Supplementary note: sequential mutations in a 76-residue minibinder against a Flavobacteriales Replication protein O N-terminal domain

The target is the Bacteriophage lambda Replication protein O N-terminal domain-containing protein from Flavobacteriales.

Target sequence: MYILRSTQLPNEIIDIHLPYLNQAQLKVLLVVIRQVLGWIDPKTKKRKRKDWISISFFHRKTGLTHKSISLAISELIRREIIVAMDYNERLLKTPEDRRGKKRIYYSYAPYFYSLKQKTCVDMLVDLFTYSPNTKRTHTKNNDVRKKVNTTNPPRPISDMERYRQIIQSQSNNSSSS

Starting binder sequence: DFDIENLEFGSEDFHDFLRDRGHVSYGYDEDDDEYAYAVMEEDVADLLDDRFKRRFPNRQRYRDDYGRYIYIFYDN

The predicted pose of the binder on its target:
């Protein structure tokens, strides 16, 4: 049985971080997880890399004061549990970097950095998956594998299907007993 | 308490208006035009304020397989 409308929670938050997060930090972290790992962009068909989260949205979701939210964000960033950035993914590591910014985007740090590592690998794969074209003469139908590998990441499908798979994945994680 | 008829695309008030009603996020399309998308439950989308609809008349709407609506907004 799966849980509808759920968000996948990385196990390390529970297994590693939980004893060292106070109430404010945990609440802020959960909002970031919900807004980033819980959604697929309908235009790109990929899970969101980051999300703009306003201080007032943090306040409404957590009940914390703006000061408590700012302190929790700063501590989570210092511990590299979350990252803050502008739209172009320039990191905003200090409170000074964040001051005066109209839109601050957040992500879960291990997830975000795994996307950067994957992007580098995908670039290398694209450079070297140009098939040696052994079928350029006589290996028929290997074009199918080459085209699949070179045209796109092998991501099928609709945003809604990916979203549902994420929800089901979270159910499996939360039901361990 | 929003000034709905004068909401600016991409402002904090626009963002918070949509987040009160569902999920909202932002991206850029192939022509580098910024878009916002919002995901709303059907009943929430059916009650979306007509003043907001008039403010963003060129919005696109799609329906997912689970009865939710996806709105795409552009500036103007």
């Amino acid at each position: 049985m799966y849980i509808l409308r759920s968000t996948q929670l990385p196990n390390e938050i529970i297994d590693i971080h939980l004893p060292y997060l106070n109430q404010a930090q945990l609440k802020v972290l959960l909002v970031v997880i919900r807004q980033v790992l819980g959604w697929i962009d309908p235009k790109t068909k990929k899970r969101k890399r980051k999300d703009w989260i306003s201080i007032s949205f943090f306040h409404r979701k957590t009940g914390l004061t703006h000061k408590s939210i700012s302190l929790a964000i700063s501590e989570l960033i210092r511990r590299e549990i979350i990252v803050a950035m502008d739209y172009n993914e320039r990191l905003l590591k200090t409170p000074e970097d964040r001051r005066g910014k109209k839109r601050i985007y957040y992500s879960y740090a291990p997830y975000f950095y795994s996307l950067k590592q994957k992007t580098c690998v995908d670039m290398l794969v694209d450079l070297f998956t140009y098939s040696p074209n052994t079928k350029r003469t006589h290996t028929k139908n290997n074009d199918v594998r080459k085209k699949v590998n070179t045209t796109n990441p092998p991501r099928p499908i609709s945003d809604m299907e990916r979203y549902r798979q994420i929800i089901q994945s979270q159910s499996n994680n939360s039901s361990s007993s | 308490d929003f000034d709905i008829e004068n909401l600016e695309f991409g402002s904090e008030d626009f963002h918070d208006f949509l987040r009160d009603r569902g999920h909202v996020s932002y991206g850029y399309d192939e022509d580098d035009d910024e878009y916002a998308y919002a995901v709303m439950e059907e009943d929430v989308a059916d009650l979306l304020d007509d003043r907001f609809k008039r403010r963003f008349p060129n919005r696109q709407r799609y329906r997912d397989d689970y009865g939710r609506y996806i709105y795409i907004f552009y500036d103007n």

The structures and binding changes given here are computed, not measured.

1. Design 1 carries two mutations, E41V in strand 2 of the binder and R68W in strand 4. What E41 and R68 touch is unknown, because the starting binder, which is the first baseline, has no reliable modelled placement on the target. If E41V and R68W are applied together, binding is predicted to go down, and the baseline stays as it is. V41 and W68 have no dependable placement either, so the contacts do not explain the result or separate the two mutations.

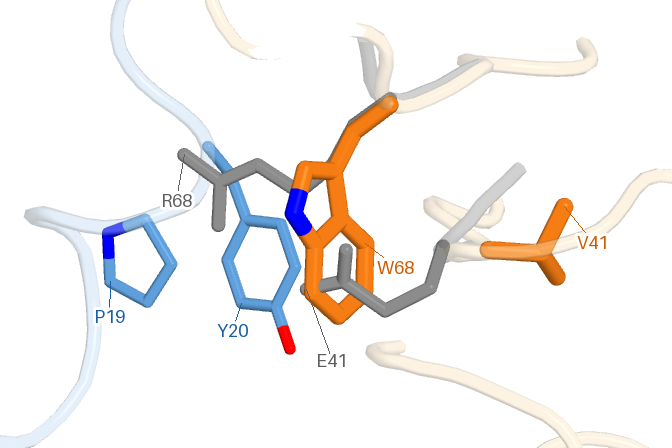
Close-up of E41V and R68W, with the old side chains gray, the new ones orange and the target's P19 and Y20 blue; the old binder is laid onto the new pose. The close-ups each come from a single predicted structure, whose polar contacts are dashed; only those that persist from model to model count as bonds in the text.

2. Design 2 combines D29V, in strand 1 of the binder, with Y66L, in a loop. The contacts of D29 and Y66 are likewise undefined in the baseline. Here the pair is predicted to lower binding, and neither mutation is kept. The model still finds no trustworthy position for V29 or L66. Both changes remove polar groups, but nothing in the contacts shows whether that matters.

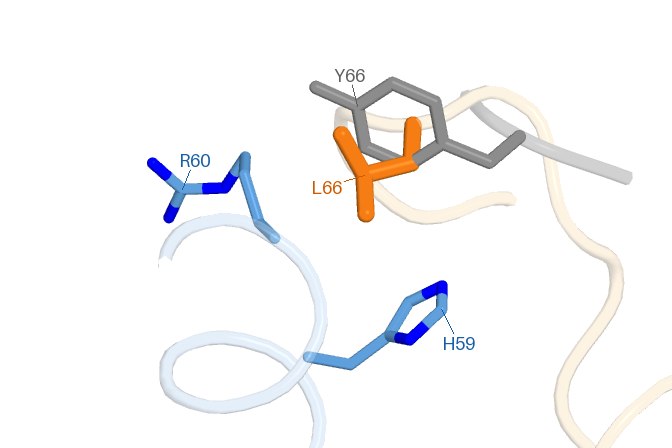
Close-up of Y66L, with the target's H59 and R60 drawn and the old binder laid onto the new pose.

3. Design 3 pairs R19Q, in helix 1 of the binder, with Y35R, in strand 2. No contacts can be assigned to R19 or Y35 beforehand. Flagging R19Q with Y35R: probably looser than the baseline, by prediction, so the baseline stands. The new residues cannot be placed with confidence, and the loss cannot be assigned to either position.

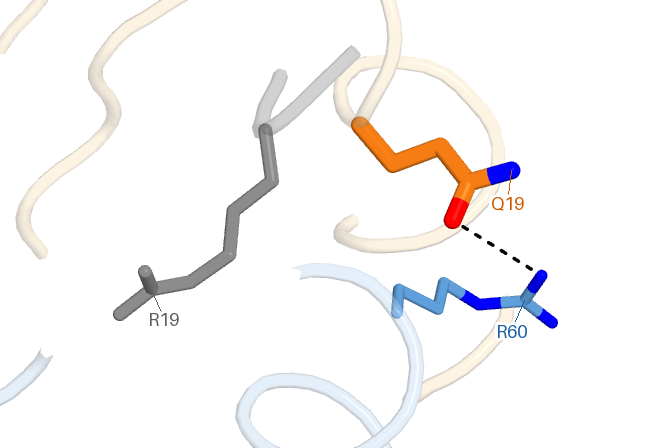
Close-up of R19Q, with the target's R60 drawn and the old binder laid onto the new pose.

4. Design 4 makes a single mutation, R19K, at the same helix 1 position. The old arginine's contacts remain unknown. Introduced into the baseline, R19K produces a predicted gain in binding, and it is carried forward. The complex now has a confident modelled pose, in which K19 hydrogen-bonds to the target's Q35, lies against Q35 and F57, and forms a salt bridge with D51, although it also sits near the like-charged K48. The pairing of opposite charges with D51 probably helps, but arginine has the same charge, so the contacts do not say why lysine is preferred.

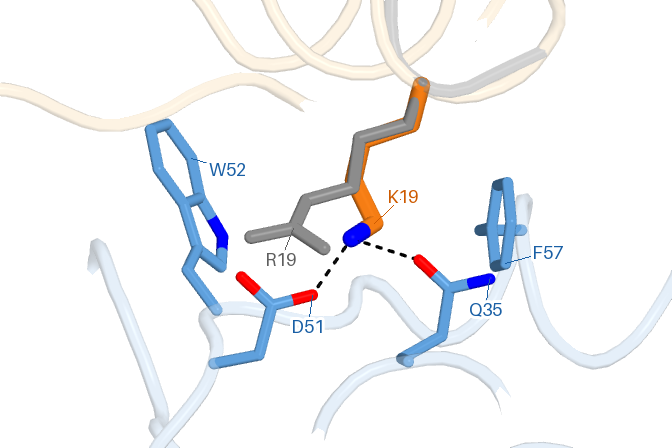
Close-up of R19K, with the target's Q35, D51, W52 and F57 drawn.

5. Design 5 adds Q60E and D64Y, both in strand 3 of the binder. In the baseline, Q60 hydrogen-bonds to the target's R164, while D64 makes only slight contact with I167 and S171. Binding-wise, the Q60E and D64Y variant is predicted to be improved, and both mutations are carried forward. E60 now forms a salt bridge with R164 and rests against it; Y64 lies against P42. The pose shifts: binder Y74 gains a hydrogen bond to R164, while V24 loses a backbone hydrogen bond to K48, Y35 one to K43, and V39 its contact with P42. A negative charge facing R164 is a likely contributor, though the two mutations are not separated.

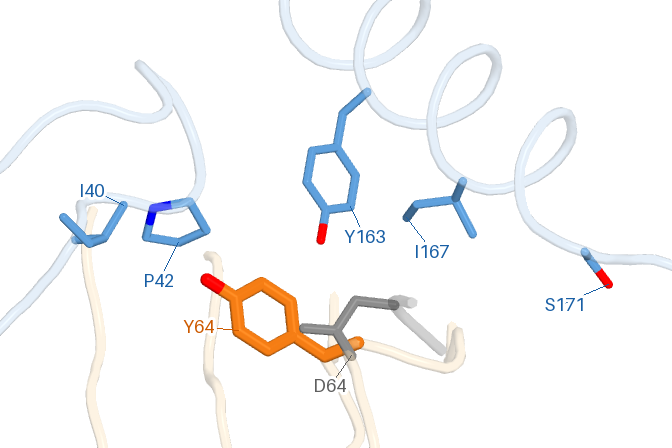
Close-up of D64Y, with the target's I40, P42, Y163, I167 and S171 drawn.

6. Design 6 tests E34I and E41K, both in strand 2. In the baseline, E34 forms a salt bridge with the target's R103, and E41 forms one with R5. Logged E34I with E41K. Predicted affinity for the target: much worsened, so neither is kept. The binder no longer has a dependable placement. Loss of negative charge opposite two arginines is a plausible cause, but the shares of the two positions remain unknown.

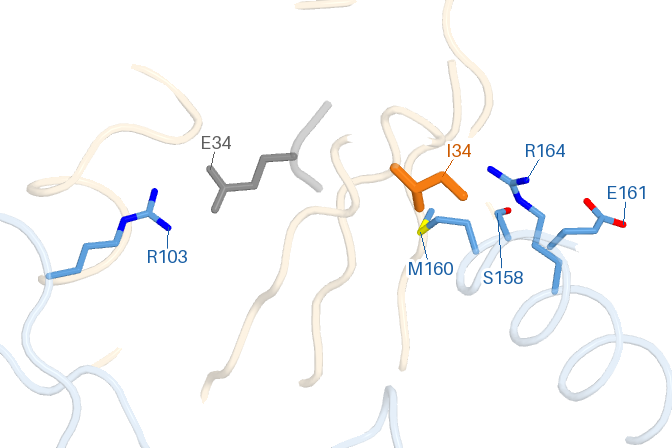
Close-up of E34I, with the target's R103, S158, M160, E161 and R164 drawn and the variant laid onto the earlier design's pose.

7. Design 7 carries K19Q, in helix 1, and Y64L, in strand 3. K19 hydrogen-bonds to the target's Q35, pairs with D51 and lies against F57; Y64 rests against P42. If K19Q and Y64L are applied to the binder, binding is predicted to stay about flat, and the baseline is retained. Q19 touches Q35 and F57 and hydrogen-bonds to D51 and to the backbone of W52, whereas L64 has no steady contact. After a shift in pose, D20 reaches F57, H23 reaches P42, and the backbone of V24 hydrogen-bonds to K48. These polar contacts may offset the lost charge and ring.

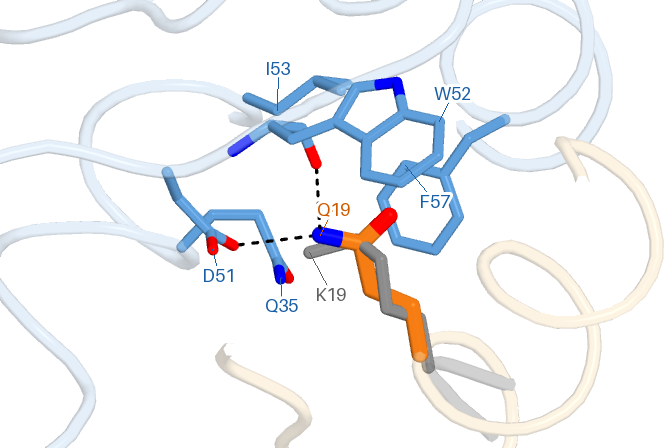
Close-up of K19Q, with the target's Q35, D51, W52, I53 and F57 drawn.

8. Design 8 joins Y62M, in strand 3, to I70V, in strand 4. Y62 lies against the target's R164 and I167, and I70 against P42 and Y163. Here Y62M and I70V are predicted to lower binding, and the baseline does not change. M62 has no steady contact, and V70 keeps only P42. In the shifted pose, E12 and D16 lose contacts with S54, and Y35 loses M160, although H23 gains Q35, S25 gains K48 and Y35 gains D41. The smaller valine and the lost aromatic ring probably cover less of the target, with no way to apportion the effect.

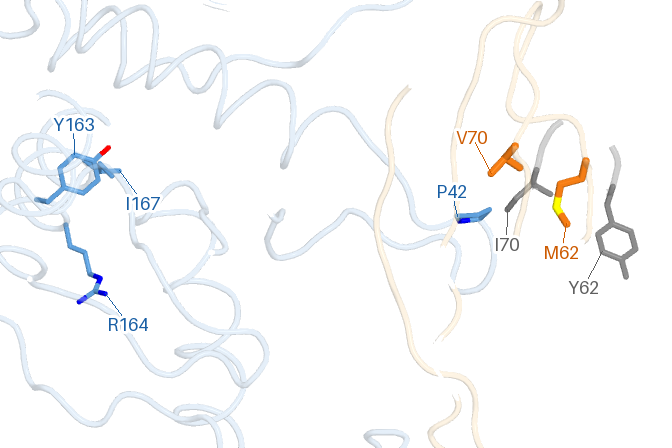
Close-up of I70V and Y62M, with the target's P42, Y163, R164 and I167 drawn.

9. Design 9 combines H23F, in strand 1, with Y37W, in strand 2. H23 rests against the target's W39 and K48 and hydrogen-bonds to K48; Y37 touches K43, M160 and Y163. Flagging H23F with Y37W: probably much looser than the baseline, by prediction, and both are dropped. The reliable placement is lost. Phenylalanine cannot replace histidine's side-chain hydrogen bond, which may contribute, but the bulkier tryptophan may be equally responsible.

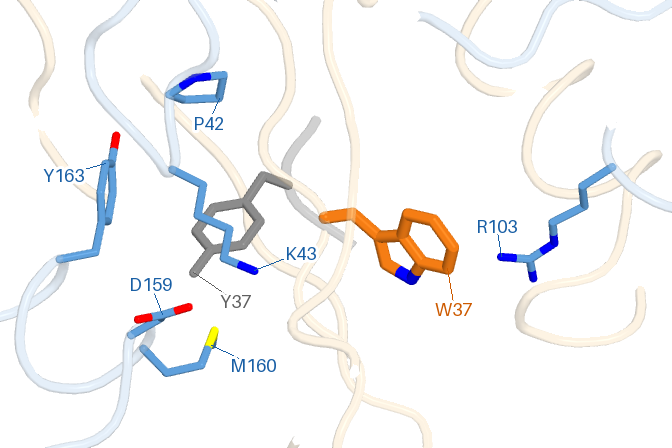
Close-up of Y37W, with the target's P42, K43, R103, D159, M160 and Y163 drawn and the variant laid onto the earlier design's pose.

10. Design 10 tests S11I, in a loop of the binder, together with H23Q, in strand 1. S11 makes only marginal contact with the target's W52, while H23 has the W39 and K48 contacts described above. Introduced into the baseline, S11I and H23Q produce a large predicted loss in binding, and neither is carried forward. No dependable pose remains to show where I11 and Q23 go. S11's slight contact gives little explanation for so large a drop.

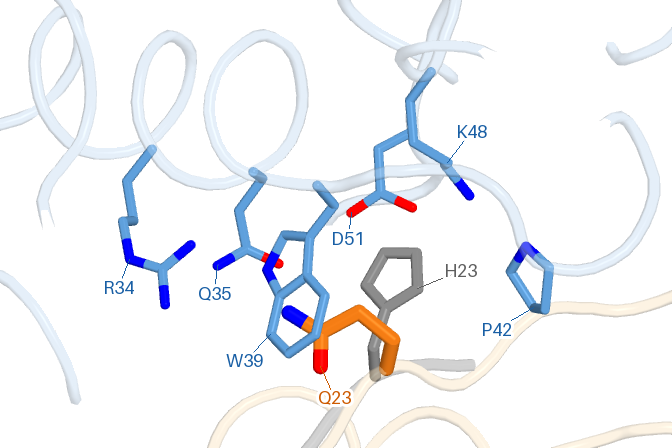
Close-up of H23Q, with the target's R34, Q35, W39, P42, K48 and D51 drawn and the variant laid onto the earlier design's pose.

11. Design 11 makes one mutation, Y37I, in strand 2. The tyrosine lies against the target's K43, M160 and Y163. Binding-wise, the Y37I variant is predicted to be severely impaired, and Y37 stays. I37 has no trustworthy placement. Isoleucine is hydrophobic but lacks an aromatic ring, so the loss of that ring is a likely reason.

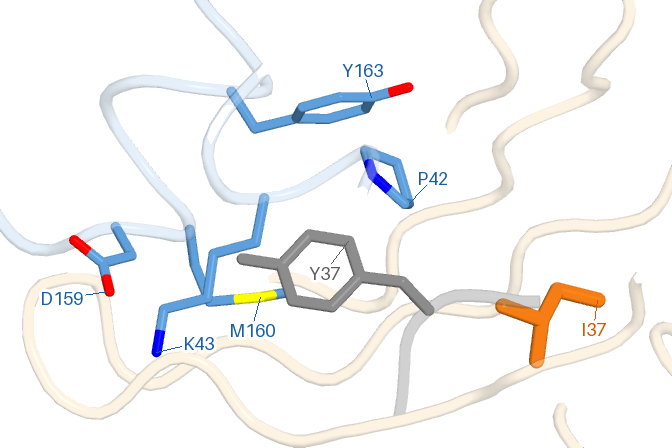
Close-up of Y37I, with the target's P42, K43, D159, M160 and Y163 drawn and the variant laid onto the earlier design's pose.

12. Design 12 places proline at the same position, Y37P, removing the same three contacts of the tyrosine. Logged Y37P. Predicted affinity for the target: much worsened, so the baseline is kept. Again the model cannot place the binder reliably. Proline also lacks the ring, and it generally fits poorly within a strand.

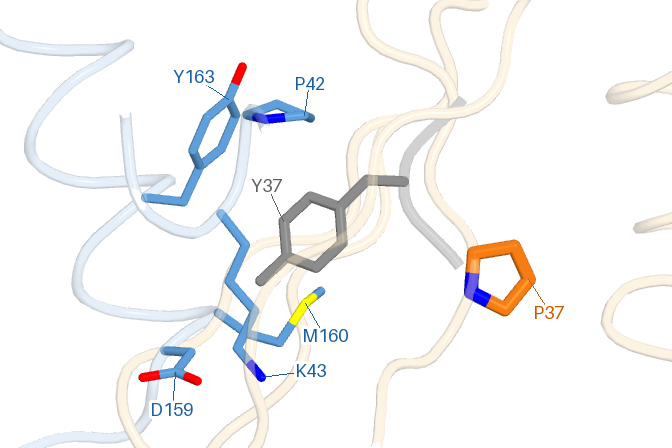
Close-up of Y37P, with the target's P42, K43, D159, M160 and Y163 drawn and the variant laid onto the earlier design's pose.

13. Design 13 pairs E30R, in a loop, with E41K, in strand 2. E30 has a marginal contact with the target's S158, and E41 a salt bridge with R5. If E30R and E41K are applied to the binder, binding is predicted to go down sharply, and both are set aside. R30 finds no steady partner, and K41 now faces R5 with like charge. The pose shifts: E12 gains a hydrogen bond to S56 and D16 gains contact with R60, but I72 loses M160. Repulsion at R5 may contribute, though E30R is not ruled out.

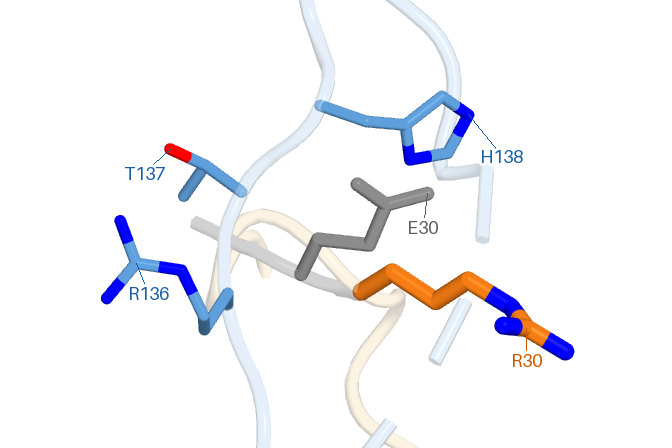
Close-up of E30R, with the target's R136, T137 and H138 drawn and the old binder laid onto the new pose.

14. Design 14 carries H23Q, in strand 1, and M40F, in strand 2. H23 again starts from its contacts with the target's W39 and K48; M40 has no steady contact. Here H23Q and M40F are predicted to raise binding by a large margin, and both are carried forward. Q23 stays against W39 and hydrogen-bonds to the backbone of I40, while F40 still touches nothing steadily. E12 gains a hydrogen bond to S56 and K19 rests against Q35, but K19 also nears K48, and E41 loses its salt bridge with R5. The new bond from Q23 may help, but these contacts do not fully explain the size of the gain.

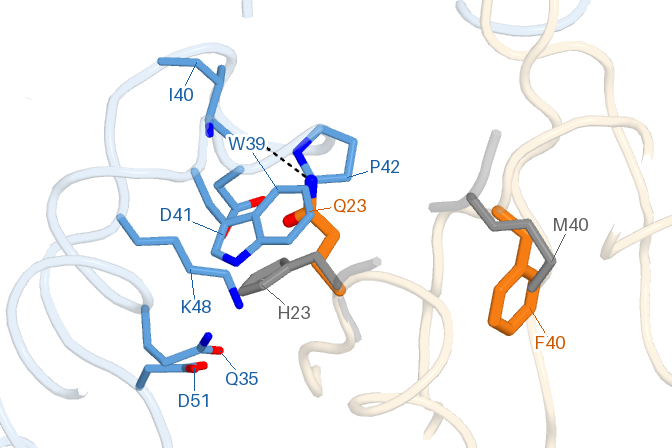
Close-up of H23Q and M40F, with the target's Q35, W39, I40, D41, P42, K48 and D51 drawn.

15. Design 15 makes a single mutation, E60L, in strand 3. E60 forms a salt bridge with the target's R164. Flagging E60L: probably far looser than the baseline, by prediction, so E60 remains. The confident pose disappears. Leucine has no charge to offer R164, which is the likely reason.

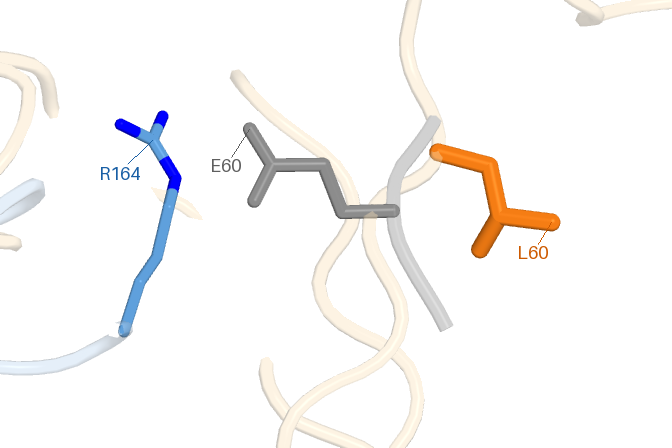
Close-up of E60L, with the target's R164 drawn and the variant laid onto the earlier design's pose.

The best design overall is design 14, which differs from the starting binder by R19K, H23Q, M40F, Q60E and D64Y and is predicted to bind far better.

Final binder sequence: DFDIENLEFGSEDFHDFLKDRGQVSYGYDEDDDEYAYAVFEEDVADLLDDRFKRRFPNRERYRYDYGRYIYIFYDN

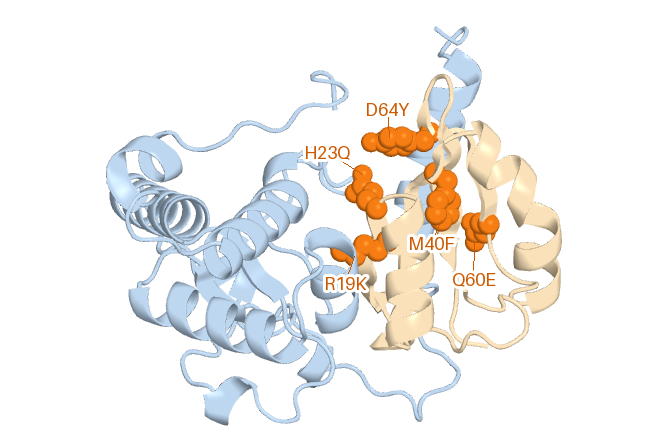
The whole final complex, with the target pale blue, the binder pale orange and the side chains that differ from the start shown as orange spheres.

What this target wants from a binder, as far as the predictions show, is charge matched to charge around a hydrophobic and aromatic center. The clearest cases are the positions tested alone. Position 60 favors glutamate facing the target's R164, and leucine there is strongly disfavored. Position 37 favors tyrosine, which in the final model lies against D41, P42 and K43 and hydrogen-bonds to D41; isoleucine and proline are both strongly disfavored, and tryptophan fails only alongside H23F.

On helix 1, position 19 favors a lysine that meets Q35, F57 and D51, with glutamine perhaps tolerated. D16 and D20 pair with R60 in the final model, and E34 pairs with R103, so acidic residues suit these places. Around P42, Y163, R164 and I167, the predictions favor keeping Y62 and I70, although their replacements were tried only together. Y64 also meets P42, but its own value is unproven.

Position 23 suits a polar side chain near W39 and I40, but glutamine there appears in both a large predicted loss and a large predicted gain, so its partner mutations matter. Lysine at position 41 is best avoided, since both designs carrying it are predicted to be much weaker, though never in isolation; the glutamate's salt bridge with R5 is not essential, because the best design lacks it.